# Reading a nanobody interface on enterobactin esterase

The target is enterobactin/ferric enterobactin esterase from Enterobacterales, possibly a single domain of it: MKAIAPFSDRGDRTVVAGQSFGGLSALYAGLHWPERFGCVLSQSGSYWWPHRGGQQEGVLLEKLKAGEVSAEGLRIVLEAGIREPMIMRANQALYAQLHPIKESIFWRQVDGGHDALCWRGGLMQGLIDLWQPLFHDRS

The starting binder is a 117-residue nanobody: QVQLQESGGGLVQAGGSLRLSCAASGSTFSFNYQGWYRQAPGKQRELVAVILGDGPIYADSVKGRFTISRDNAKNTVYLQMDSLRPEDTAVYYCNADDNGPGSRNYWGQGTQVTVSS

Backbone model:
């Protein structure tokens, strides 16, 4: 997990970001400490964990489906590449679960894989997607 | 402007079948995510089924009973609902999301499905 806090000391506007296992950790942090990490940017998140092979859902998705944790109040960007099919499917399953309860979740499919160059390109767009509603919603 | 129009809802006896349709209209039809969600009275909107590039994802409660499919020529997504149960009673919403800048998300107005015992 890599945490980025590019804005003020307001926790609900603090972005935590990560790739691969860092993406899983970023969402975990947002779900458990939303007052401190209110915005999540996950790139190629390892949401299959711990069940490699893809036949079982990852533990975080199971907890969300069971209602043991809630994404209420979070702003989330999920990104995955077309050349990482196990990760792609795990991210899409997570998005499908989160989508109906949140207006602040964004999904991005990119033409890329599990690598830093794809993630560098997506980071800026992900931050823009997270921040657009914050700046617009300041009535 | 993209619009999603659901059809096919109605009243049906338990054990029966319905087929929902969702036709997309407008200038943009390249969706990377399409599917169906439902909301019963007093409950949160929940996943039913989504169709992705490598196949569908179904909610556990509908696996084996519901089938999602897409007709690309008509830009229409279908939900075949078999072996319906009273617990399937809800408003069913069509959803589509594209992979453009800003990730545009579209919802239909919903179609009522009522399953009587």
């Amino acid at each position: 997990m890599k945490a980025i806090a590019p804005f003020s000391d307001r926790g609900d506007r603090t972005v935590v970001a990560g790739q691969s296992f860092g993406g899983l950790s970023a969402l975990y942090a947002g779900l458990h400490w939303p007052e401190r990490f209110g915005c999540v940017l996950s790139q190629s998140g390892s949401y299959w964990w711990p069940h490699r092979g893809g036949q079982q859902e990852g533990v975080l998705l199971e907890k969300l489906k069971a209602g043991e944790v809630s994404a209420e109040g979070l702003r989330i960007v999920l990104e995955a590449g077309i050349r990482e099919p196990m990760i792609m499917r795990a991210n899409q399953a997570l998005y499908a679960q989160l989508h109906p309860i949140k207006e602040s979740i964004f999904w991005r499919q990119v033409d890329g894989g599990h690598d830093a160059l794809c993630w560098r390109g997506g980071l800026m767009q992900g931050l823009i997607d997270l921040w657009q509603p914050l700046f617009h919603d300041r009535s | 402007q993209v619009q999603l129009q659901e059809s096919g809802g109605g009243l049906v006896q338990a054990g029966g079948s319905l087929r929902l349709s969702c036709a997309a209209s407008g200038s943009t039809f390249s969706f990377n995510y399409q599917g169906w969600y439902r909301q019963a009275p007093g409950k949160q909107r929940e996943l039913v089924a989504v169709i992705l590039g490598d196949g569908p994802i179904y909610a556990d409660s509908v696996k084996g009973r519901f089938t999602i499919s897409r007709d690309n020529a008509k830009n229409t997504v279908y939900l075949q609902m078999d072996s319906l149960r009273p617990e399937d009673t809800a408003v069913y919403y069509c959803n589509a999301d594209d992979n453009g800048p800003g990730s545009r998300n579209y919802w239909g107005q919903g179609t009522q499905v009522t399953v009587s015992s």

The site is largely a helical face of the target, running from Arg89 through Gln92, Ala93, Tyr95 and Ala96 to His99. Beside it lie a loop carrying Pro100 and a strand carrying Trp107 and Gln109. The binder's CDR2 loop meets the Arg89 end, CDR1 covers the middle, and CDR3 reaches from His99 to the strand, with framework residues around Ala96 and Pro100.

All structures here are computed, and so is every verdict on whether a swap strengthens, weakens or maintains binding. Each variant is compared with the parent, the best design up to that point. Residues are numbered sequentially along each chain, not by an antibody scheme, and swaps always refer to the binder.

## The CDR2 backbone and the CDR3 edge

Against the target, the P56F variant is predicted to perform far worse than the parent. The binder's Pro56 in CDR2 hydrogen-bonds through its backbone to target Arg89. With phenylalanine, the model finds no reliable binding arrangement. Proline restricts backbone shape, so it may be holding the loop in position.

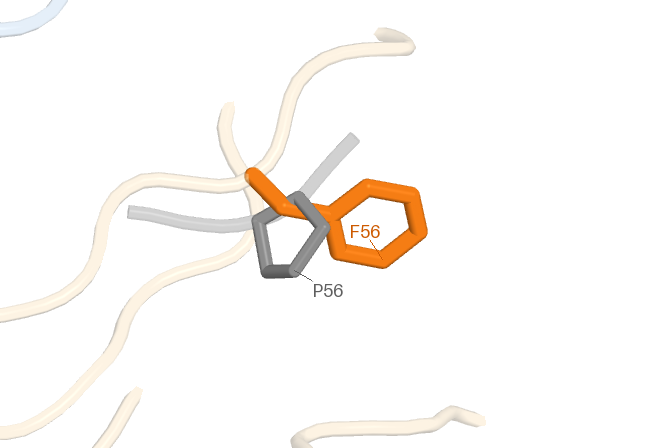
The P56F swap, with the old side chain in gray and the new in orange; target residues, blue in these close-ups, are too distant to appear here. Throughout, dashed lines are the polar contacts of just the one model drawn; the text follows the consensus of the predictions, so the two can differ.

The CDR3 swap G102S leaves predicted affinity about as it is. The binder's Gly102 only grazes target Phe106, Gln125 and Asp129, and serine grazes just Asp129. Binder Asn99 also loses its hold on target Gln109, at no evident cost. The parent stays.

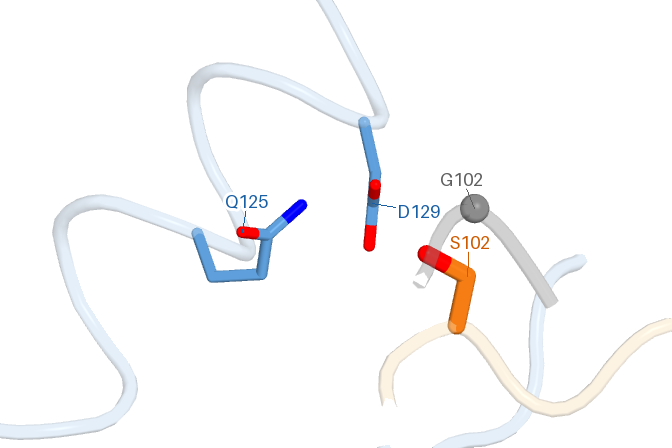
G102S with target Gln125 and Asp129.

Consider S103T, next door, which tends to leave computed binding alone. The binder's Ser103 hydrogen-bonds to the backbone of target Trp107, whereas threonine merely brushes that residue. Binder Asn99 again lets go of target Gln109. These edge contacts appear dispensable, and the swap is not kept.

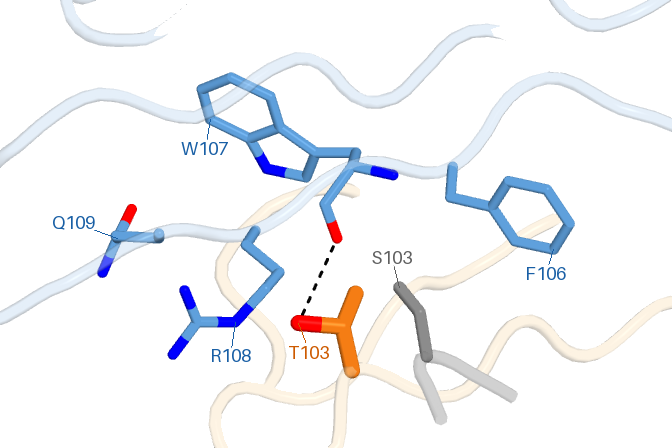
S103T with target Phe106, Trp107, Arg108 and Gln109.

## The helical face and its flanks

The Y33N variant is predicted to perform worse than the parent. In CDR1, the binder's Tyr33 rests against target Tyr95 and Ala96, and with asparagine no dependable complex emerges. A short, polar amide is probably a poor cover for an aromatic ring and a methyl group.

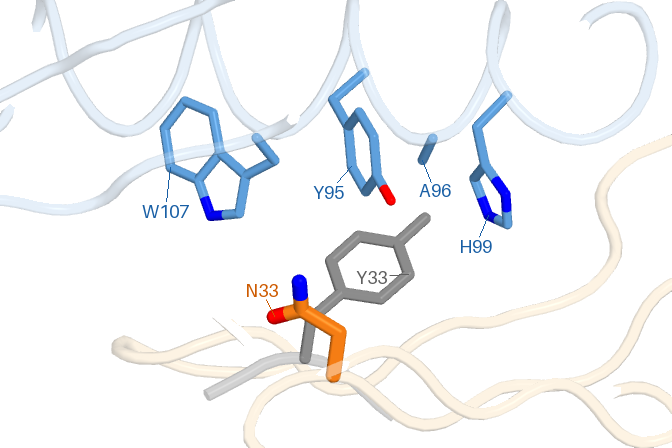
Y33N with target Tyr95, Ala96, His99 and Trp107.

Together, D54A and S103G leave expected affinity roughly unchanged. In CDR2, the binder's Asp54 forms a salt bridge with target Arg89, while alanine offers a backbone hydrogen bond instead. Glycine at binder position 103 gives up the bond to the backbone of target Trp107. Neither original contact looks essential, although the two swaps could be offsetting each other. The parent stands.

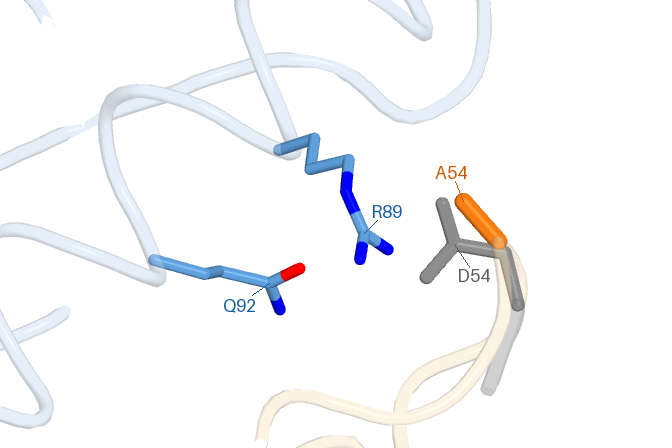
D54A with target Arg89 and Gln92.

Take D97Y in CDR3, which makes little difference to modelled binding. The binder's Asp97 hydrogen-bonds to target Tyr95, whereas tyrosine lies against target Trp107 and Arg108. Binder Asn105 meanwhile loses its bond to target His99. Gains and losses seem to balance, and the swap is set aside.

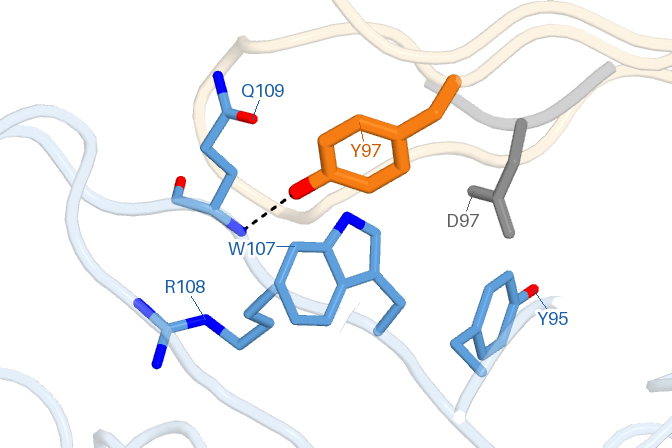
D97Y with target Tyr95, Trp107, Arg108 and Gln109.

The variant combining Y33M and D54T is predicted to outperform the parent. The binder's flexible, nonpolar Met33 keeps the tyrosine's contacts with target Tyr95 and Ala96 and also reaches His99. Binder Thr54 replaces the salt bridge with backbone and side-chain hydrogen bonds to target Arg89, rests against that residue, and bonds to Gln92. Either swap could account for the gain, and both pass into the new parent.

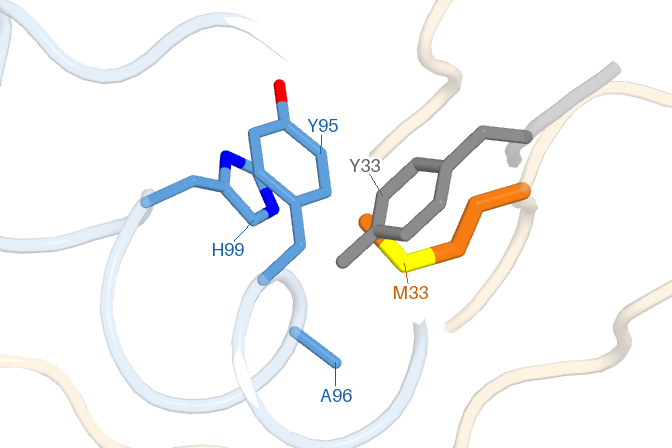
Y33M with target Tyr95, Ala96 and His99.

The swap D97L improves predicted affinity. The binder's Asp97 touches and hydrogen-bonds to target Tyr95, while leucine nestles against both Tyr95 and Trp107. Spanning two aromatic rings with a nonpolar side chain, with no charge to strip of water, plausibly outweighs the lost bond.

Other contacts shift too. Binder Asn32 bonds to target Gln109, binder Val50 meets target Ala96, and the backbone of binder Gly55 bonds to target Arg89, while binder Asn99 and Asn105 lose some packing. Leu97 is carried forward.

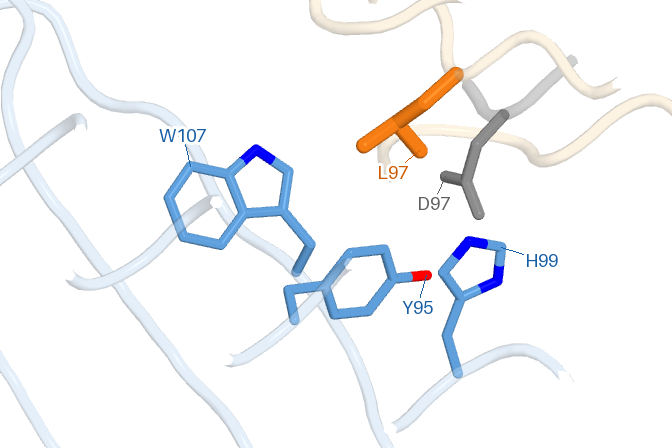
D97L with target Tyr95, His99 and Trp107.

## Around target Arg89 and His99

Consider G55D in CDR2, which tends to worsen computed binding. The binder's Gly55 bonds to target Arg89 through its backbone, and aspartate substitutes a salt bridge. However, binder Thr54 loses both its hydrogen bonds to that arginine, and binder Val50 leaves target Ala96. The new charge pair seems to cost more in loop fit than it returns.

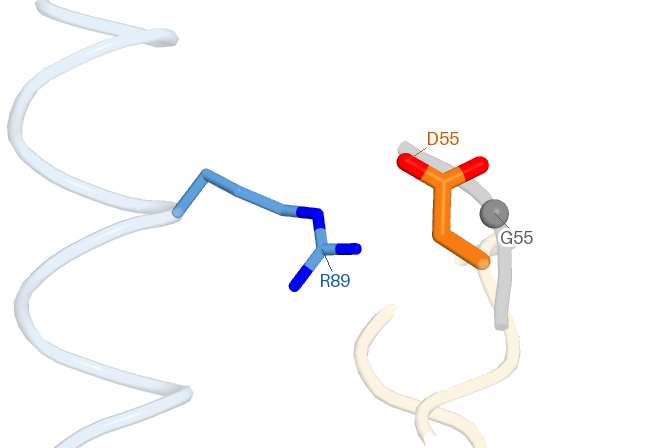
G55D with target Arg89.

Against the target, the N105E variant is predicted to fare far worse than the parent. In this parent, the binder's Asn105 in CDR3 hydrogen-bonds to target Tyr95. Glutamate bonds to target His99 instead, and binder Asn95 loses its own bond to that histidine. The longer, charged side chain may be disrupting a closely fitted polar network.

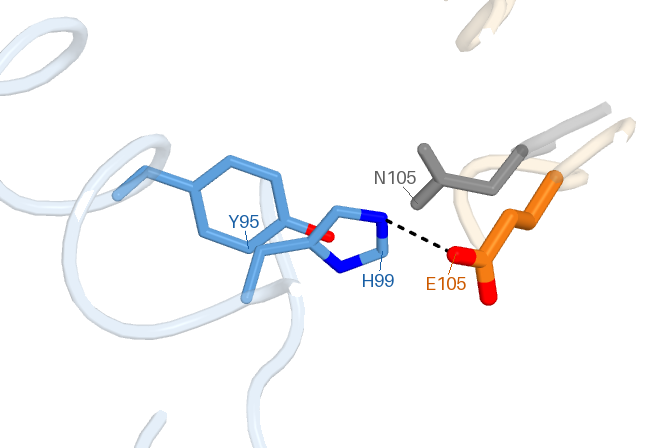
N105E with target Tyr95 and His99.

The CDR2 swap I57V weakens predicted affinity. The binder's Ile57 sits against target Arg89 and Ala93. Valine, one carbon smaller, only skims the arginine, and the backbone bond from binder Gly55 to it disappears. The extra reach of isoleucine probably helps seat the loop.

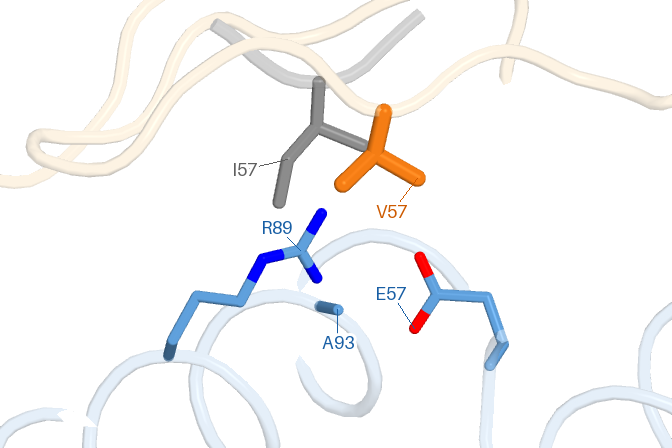
I57V with target Glu57, Arg89 and Ala93.

Next comes M33L in CDR1, which tends to reduce modelled binding. The binder's Met33 now spans target Gln92, Tyr95 and Ala96. Leucine retains only Ala96, and binder Val50 loses contact with that same alanine. Being nonpolar is apparently not enough: the shorter, branched side chain covers less of the helix.

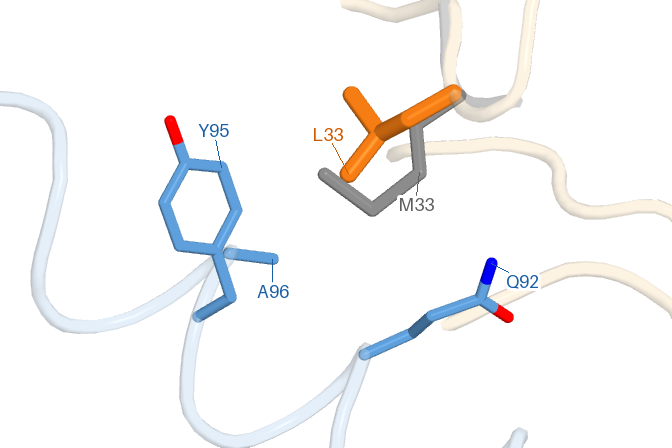
M33L with target Gln92, Tyr95 and Ala96.

The T54I variant is predicted to fall far below the parent. Isoleucine still leans on target Arg89, but both hydrogen bonds from the binder's Thr54 vanish, as do the bond from binder Gly55 and the contact of binder Val50 with target Ala96. Alanine, which also lacks a hydroxyl, was tolerated in an earlier double swap. Bulk that upsets the backbone bonds may therefore matter as much as the missing hydroxyl.

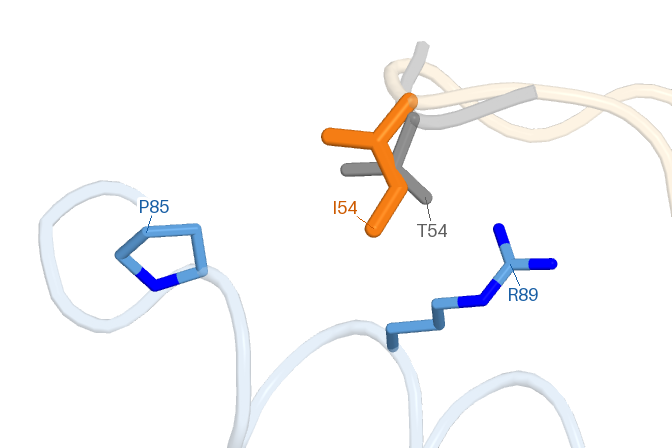
T54I with target Pro85 and Arg89.

The swap N95K, at the base of CDR3, sharply weakens expected affinity. The binder's Asn95 hydrogen-bonds to target His99, and with lysine the model cannot settle on a trustworthy complex. There are no new contacts to inspect, but a long, positively charged side chain may not fit where a compact amide does.

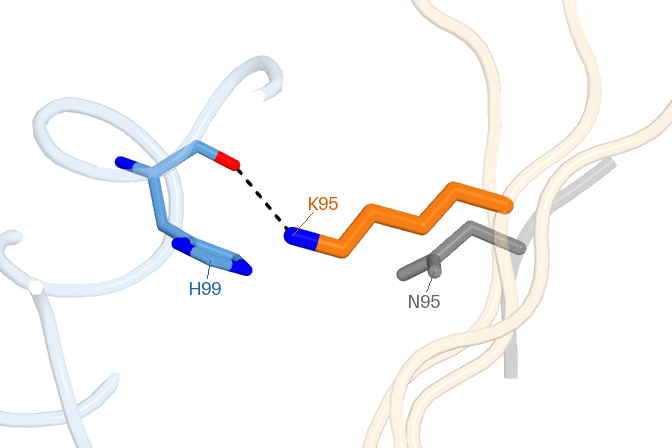
N95K with target His99.

Now take G55E, which greatly worsens computed binding. Glutamate rests against target Arg89 without a salt bridge, and the backbone bonds to it from binder Gly55 and Thr54 are gone. Binder Val50 and Gln44 also lose contact with target Ala96 and Ile101, respectively. With both acidic replacements scoring below glycine, the loop may need its small size or backbone freedom.

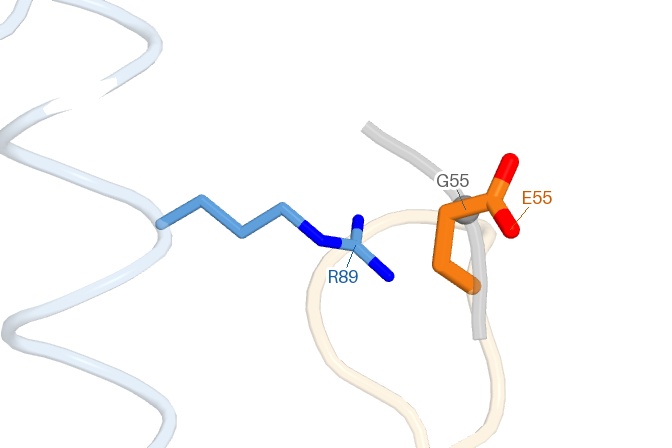
G55E with target Arg89.

## Along CDR2 and CDR3

The G53D variant is predicted to perform better than the parent. At this CDR2 position of the binder, neither glycine nor aspartate makes a lasting contact with the target, so the contacts do not explain the gain. An effect on loop shape is possible but unproven. Asp53 joins the parent.

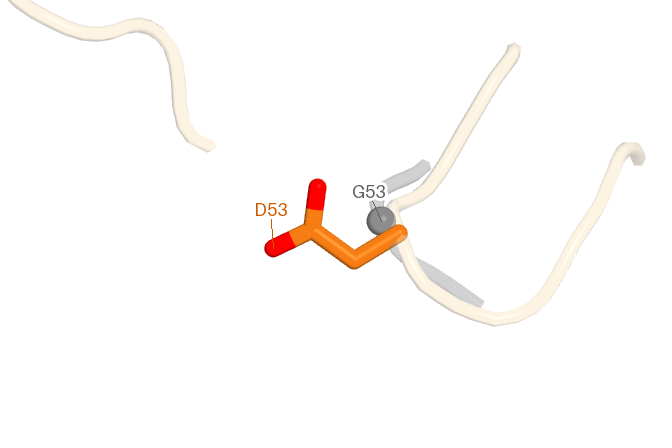
G53D, with no target residue near enough to be drawn.

The reversion L97D weakens predicted affinity. Back at binder position 97, aspartate touches and hydrogen-bonds to target Tyr95 but forfeits the leucine's contact with Trp107. Binder Asn32 also loses its bonds to target Gln92 and Gln109, and a new bond from binder Thr54 to Gln92 does not make up the difference. The preference for leucine thus holds in a second background.

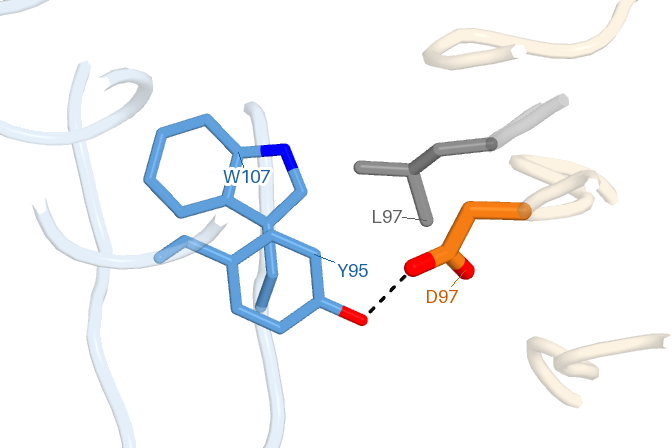
L97D with target Tyr95 and Trp107.

Consider L52V with N99T, a pair that tends to leave modelled binding alone. In CDR2, the binder's Val52 touches target Gln92 just as leucine does. In CDR3, binder Thr99 trades a hydrogen bond to target Gln109 for simple packing. Binder Ile57 gains contact with target Gln92, while binder Asp60 comes near the like-charged target Glu57. The net change is negligible, and the parent is retained.

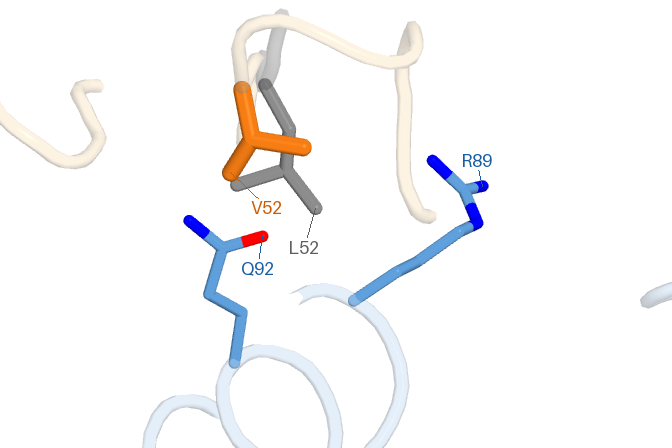
L52V with target Arg89 and Gln92.

## The assembled interface

The best design overall carries Y33M, G53D, D54T and D97L: QVQLQESGGGLVQAGGSLRLSCAASGSTFSFNMQGWYRQAPGKQRELVAVILDTGPIYADSVKGRFTISRDNAKNTVYLQMDSLRPEDTAVYYCNALDNGPGSRNYWGQGTQVTVSS

It is predicted to bind far better than the starting nanobody, with moderate confidence in the modelled interface.

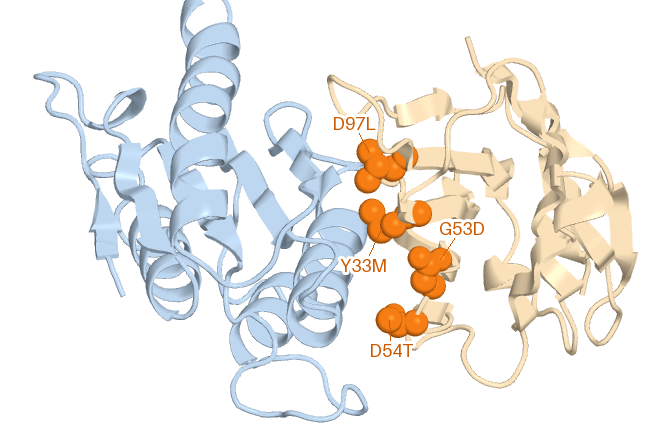
The final complex, with the target in pale blue, the binder in pale orange and side chains that differ from the start as orange spheres.

## What the target asks of a binder

Across the middle of the site, the predictions favor nonpolar side chains with the right reach. Binder Met33 covers target Gln92 and Tyr95, where leucine and asparagine each do worse than the residue they replace. Binder Leu97 spans target Tyr95 and Trp107 and is preferred to aspartate.

At target Arg89, they favor hydrogen bonds from the backbone of binder Thr54, Gly55 and Pro56, helped by the threonine hydroxyl and full-length Ile57. Avoid a bulky nonpolar residue at 54, acids at 55 and an aromatic replacement for the proline. Binder Asp53 is favored for reasons that remain unclear.

Near target Tyr95 and His99, the models prefer compact, neutral asparagines at binder positions 95 and 105 to the long, charged residues tried. The binder's framework supplies Tyr37, Arg45, Leu47 and Trp107 around target Ala96, His99 and Pro100, and Asp60 opposite target Lys65, though none of these was varied. Binder positions 52, 99, 102 and 103 appear tolerant of modest swaps, which bring no predicted gain.